Antibody variants against a DsrE family protein

The target is a DsrE family protein: MVFAVRHTDVMLKLLGTPHQSDLVTSALRLAQALLDEGAAVQVWACGDATALTCAAFGDSKPVNVAERTVDHPSTGTVIRELLTAYPDRLDWYVCRFCCAERGRSEQISEVVKRPPSQFWQHVRATDKVVAMGVC

The starting antibody Fv, numbered sequentially along each chain: VH: QVQLVQSGAEVKKPGASVKVSCKAFGYTFTFSGIHWVRQAPGQGLEWVGWIDPKSGDTNYAQKFQGRVTMTRDTSISTAYMELSRLRSDDTAVYYCARNLNGRLALDIWGQGTMVTVSS VL: DIQMTQSPSSVSASVGDRVTIACRASESIDEDLNWYQQRPGKAPQLLIYAADKLYSGVPSRFSGSGSGTDFTLTINSLQPEDFATYYCQQSYVLPWTFGGGTKLEIK

All structures and outcomes here come from predictions of interface quality, and none has been checked by experiment.

1. What happens with light-chain Lys53Ser, which shortens a side chain resting against target Ser109? The replacement is predicted to be neutral, so the starting antibody remains the parent, the design on which the next variant is built. Serine makes no lasting contact with the target, which suggests that the lysine's contact contributes little.

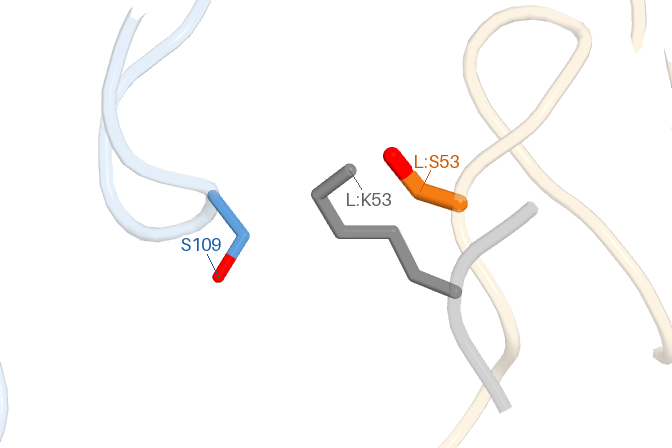
Light-chain Lys53Ser beside target Ser109, with the old side chain in gray, the new one in orange and the target in blue. Each close-up shows one of several predicted models, with close polar atoms joined by dashes; some don't hold up in repeat predictions, and the text doesn't count them.

2. Light-chain Asp30 lies against target Arg96 and forms a salt bridge with it, so how does Asp30Ser fare? It is predicted to be tolerated, and the parent stays. Serine still touches Arg96 and hydrogen-bonds to it, while salt bridges appear from heavy-chain Lys54 to target Asp9 and from light-chain Asp32 to target Arg114. Together these may offset the lost charge pair.

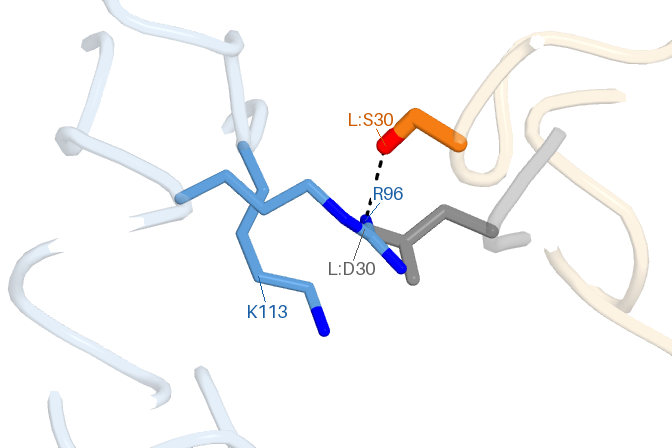
Light-chain Asp30Ser with target Arg96 and Lys113.

3. What does Tyr92Phe do in the light chain, where the tyrosine only grazes target Arg96 and Pro115? The variant is predicted to match the parent and is set aside. Phenylalanine settles against Pro115, its backbone hydrogen-bonds to target Gln118, and the salt bridges seen in the previous variant appear again. The hydroxyl seems dispensable, and the added contacts bring no evident benefit.

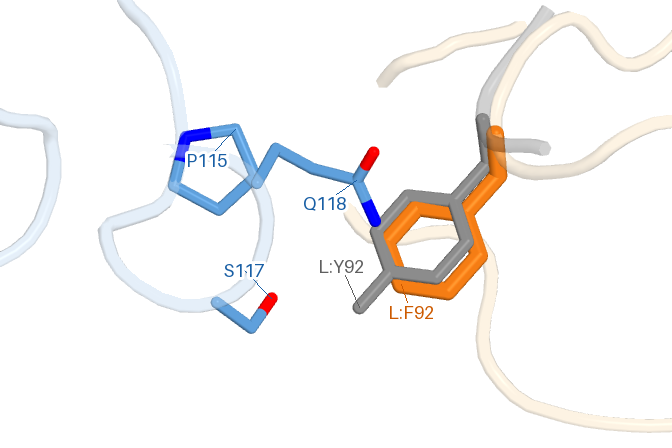
Light-chain Tyr92Phe with target Pro115, Ser117 and Gln118, the old binder superimposed on the new pose.

4. What if light-chain Asp30, the salt-bridge partner of target Arg96, becomes aromatic through Asp30Tyr? The result is a predicted gain, and this variant becomes the parent. Tyrosine lies against Arg96, and neighbouring light-chain Glu31 now forms a salt bridge with that arginine. A ring offers arginine a broad surface, so the design plausibly improves its packing while retaining a charge pair.

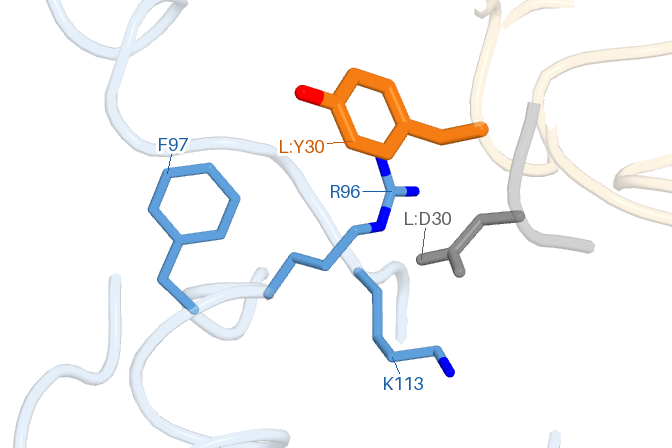
Light-chain Asp30Tyr with target Arg96, Phe97 and Lys113.

5. Light-chain Leu94 sits against target Val2 and Phe3; what follows from Leu94Phe? The replacement is predicted to be damaging and is dropped. Phenylalanine touches both residues and also target Ala4, so the contacts alone do not explain the loss. A rigid, bulky ring may fit less comfortably beside the target's N-terminal segment.

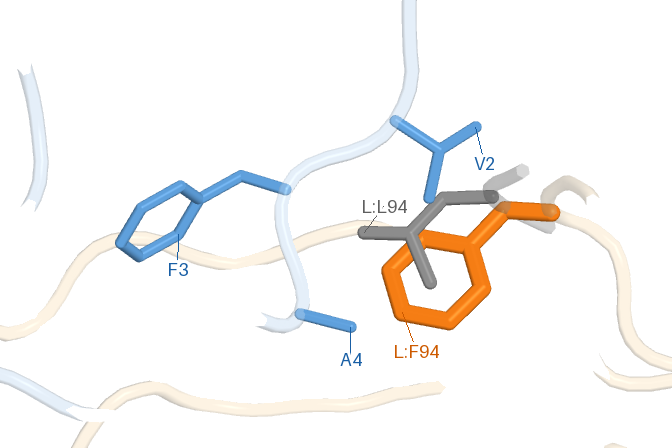
Light-chain Leu94Phe with target Val2, Phe3 and Ala4.

6. How does the complex respond to light-chain Asp32Asn, which removes a charge paired with target Arg96 and Arg114? The predicted effect is neutral, leaving the parent in place. Asparagine loses both salt bridges and merely brushes Arg96. These charge pairs may be worth little overall, perhaps because water competes for the same groups.

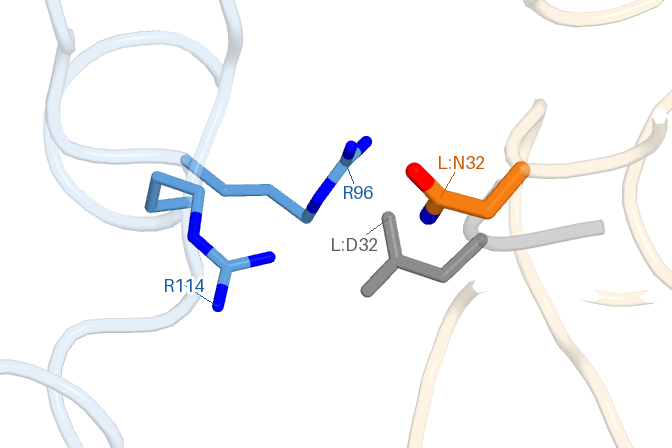
Light-chain Asp32Asn with target Arg96 and Arg114.

7. Heavy-chain Gly102 makes only glancing contact with target Arg6, Asp91 and Tyr93, so what comes of Gly102Pro? It is predicted to stabilize the complex and is carried forward. Proline nestles against target Asp91, Tyr93 and Val112, and its backbone hydrogen-bonds to target Arg114. Heavy-chain Asn101 gains contact with target Arg6, while heavy-chain Phe31 loses contact with target Ala40. The ring probably fills space against the target's strands and may also stiffen the CDR-H3 loop.

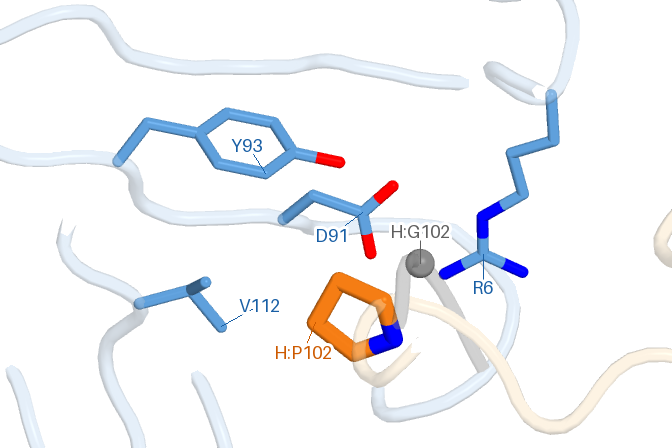
Heavy-chain Gly102Pro with target Arg6, Asp91, Tyr93 and Val112.

8. What is the effect of heavy-chain Leu104Asn, which puts a polar amide where leucine touches target Ala4? This replacement is predicted to be beneficial and joins the parent. Asparagine hydrogen-bonds to the backbone of Ala4, and light-chain Trp96 takes over from heavy-chain Trp50 in packing against that alanine. A compact amide likely suits this spot because it can satisfy a backbone polar group, which leucine cannot.

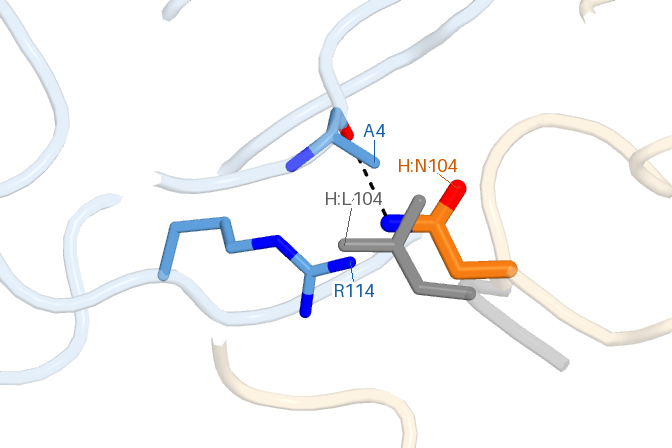
Heavy-chain Leu104Asn with target Ala4 and Arg114.

9. Does light-chain Ile29Val matter, given that the isoleucine has no persistent contact with the target? No appreciable change is predicted, and the parent keeps isoleucine. Valine does not engage the target either, and the loop presumably accommodates a slightly smaller branched side chain.

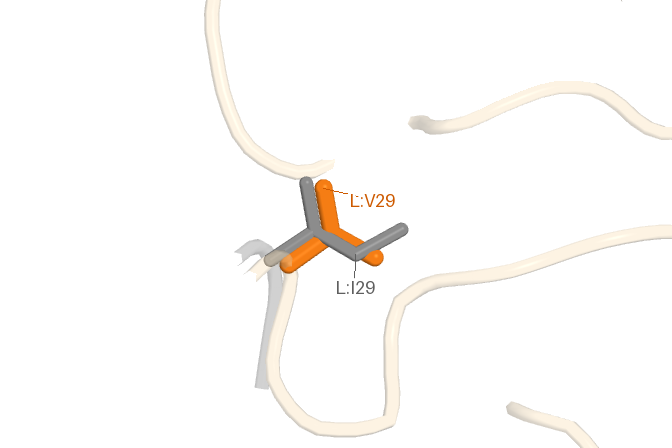
Light-chain Ile29Val, with no target residue near enough to draw.

10. Heavy-chain Asn104 hydrogen-bonds to the backbone of target Ala4; how does Asn104Tyr compare? It is predicted to be deleterious, so asparagine stays. Tyrosine gives up that bond, instead hydrogen-bonding to target Tyr93 and leaning on target Arg114. Heavy-chain Trp50 returns to Ala4, but light-chain Tyr92 loses contact with target Phe3. Since both leucine and tyrosine trail asparagine, a small side chain that bonds to the backbone appears preferable.

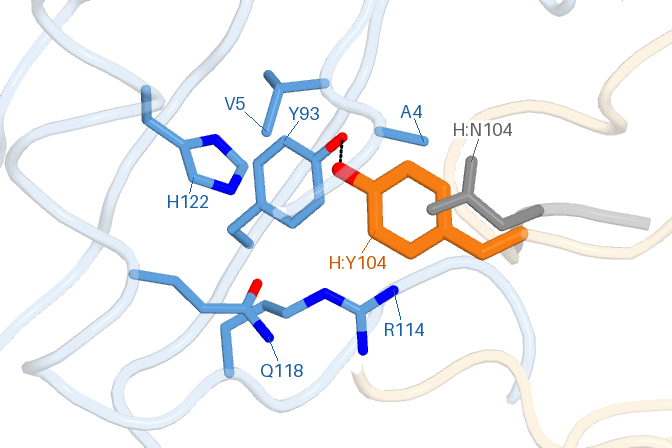
Heavy-chain Asn104Tyr with target Ala4, Val5, Tyr93, Arg114, Gln118 and His122.

11. What about heavy-chain Thr30Ile, at a position that does not consistently touch the target? The variant is predicted to be neutral and is not retained. Isoleucine likewise finds no partner, although heavy-chain Lys54 gains a salt bridge to target Asp9 and heavy-chain Ser55 meets target His7. Those indirect changes apparently count for little.

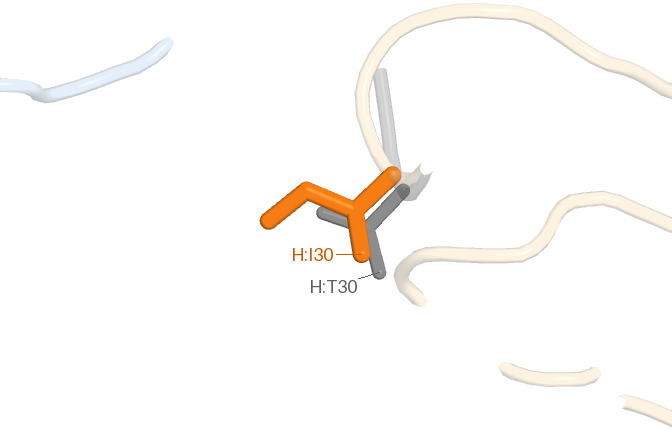
Heavy-chain Thr30Ile, with no target residue close enough to show.

12. With light-chain Tyr30 lying against target Arg96, what does Tyr30Glu bring? It is predicted to be tolerated, without displacing the parent. Glutamate keeps the packing and forms a salt bridge with Arg96, while heavy-chain Pro102 loses its backbone hydrogen bond to target Arg114. Tyrosine and glutamate both extend farther than aspartate or serine, so reach may matter more than charge, though the comparisons involve different parents.

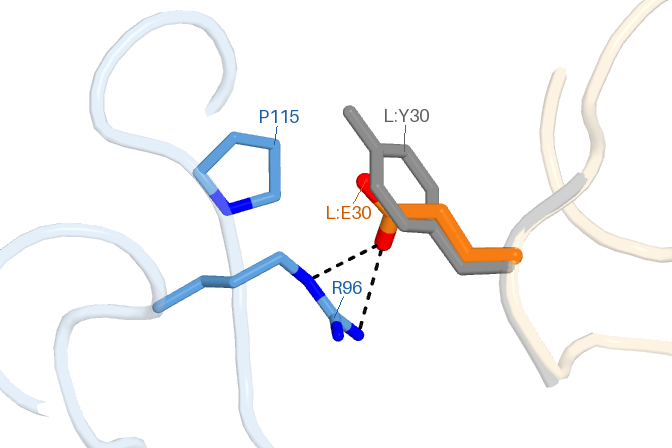
Light-chain Tyr30Glu with target Arg96 and Pro115.

13. Light-chain Leu94 now touches target Val2, Phe3 and Ala4 and shares a backbone-to-backbone hydrogen bond with Val2, so how does Leu94Val fare? The prediction is essentially unchanged, and leucine is kept. Valine preserves all of this except the Phe3 contact, while heavy-chain Trp50 and Asp52 pick up contacts with target Ala4 and Arg6, respectively. The site seems to accept branched aliphatic side chains more readily than phenylalanine.

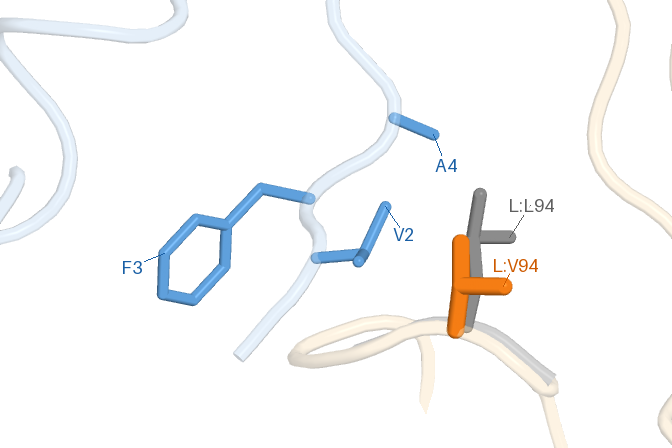
Light-chain Leu94Val with target Val2, Phe3 and Ala4.

14. What results from light-chain Lys53Tyr, which places a ring where lysine meets target Ser109? The replacement is predicted to be neutral, and the parent stands. Tyrosine rests against the same serine. With lysine, serine and tyrosine all comparable here, this position probably has little influence.

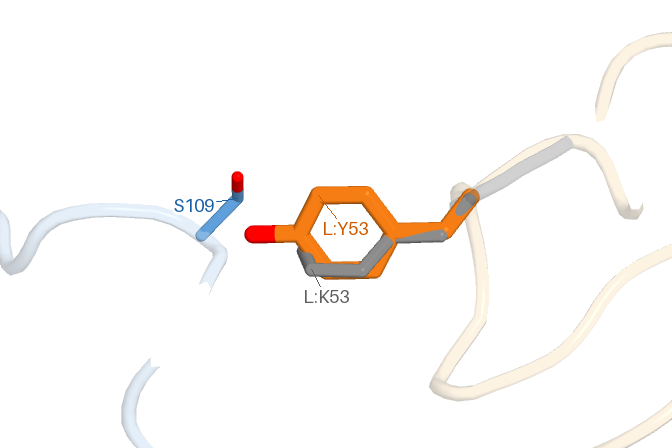
Light-chain Lys53Tyr with target Ser109.

The best design combines light-chain Asp30Tyr with heavy-chain Gly102Pro and Leu104Asn. It shows a large predicted gain over the starting antibody, and its interface is modelled with confidence.

Its sequence is: VH: QVQLVQSGAEVKKPGASVKVSCKAFGYTFTFSGIHWVRQAPGQGLEWVGWIDPKSGDTNYAQKFQGRVTMTRDTSISTAYMELSRLRSDDTAVYYCARNLNPRNALDIWGQGTMVTVSS VL: DIQMTQSPSSVSASVGDRVTIACRASESIYEDLNWYQQRPGKAPQLLIYAADKLYSGVPSRFSGSGSGTDFTLTINSLQPEDFATYYCQQSYVLPWTFGGGTKLEIK

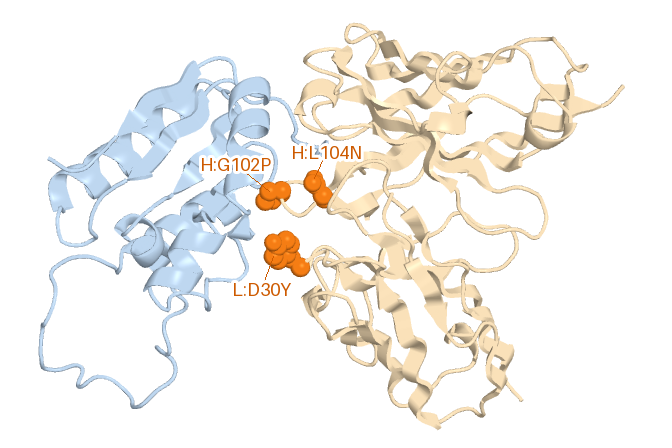
The whole final complex, with the target in pale blue, the binder in pale orange and the side chains that differ from the start as orange spheres.

Against this target, the predictions favor a CDR-H3 that fits closely and bonds to the target's backbone. In the heavy chain, that means proline at 102 against target Asp91, Tyr93 and Val112, and a compact amide at 104 for the backbone of target Ala4. Heavy-chain Arg103 bonds to the backbone of target Ser109 and Val111, and heavy-chain Phe31 and Asp52 engage target Arg6 and His7, although no variant tests these three positions.

In the light chain, the predictions favor tyrosine at 30 against target Arg96, with glutamate a comparable alternative, and leucine or valine at 94 beside the target's N-terminal segment. Light-chain position 53 is permissive, and extra salt bridges alone are no reliable route to a predicted gain. The choices to avoid are the bulky rings of phenylalanine at light-chain 94 and tyrosine at heavy-chain 104.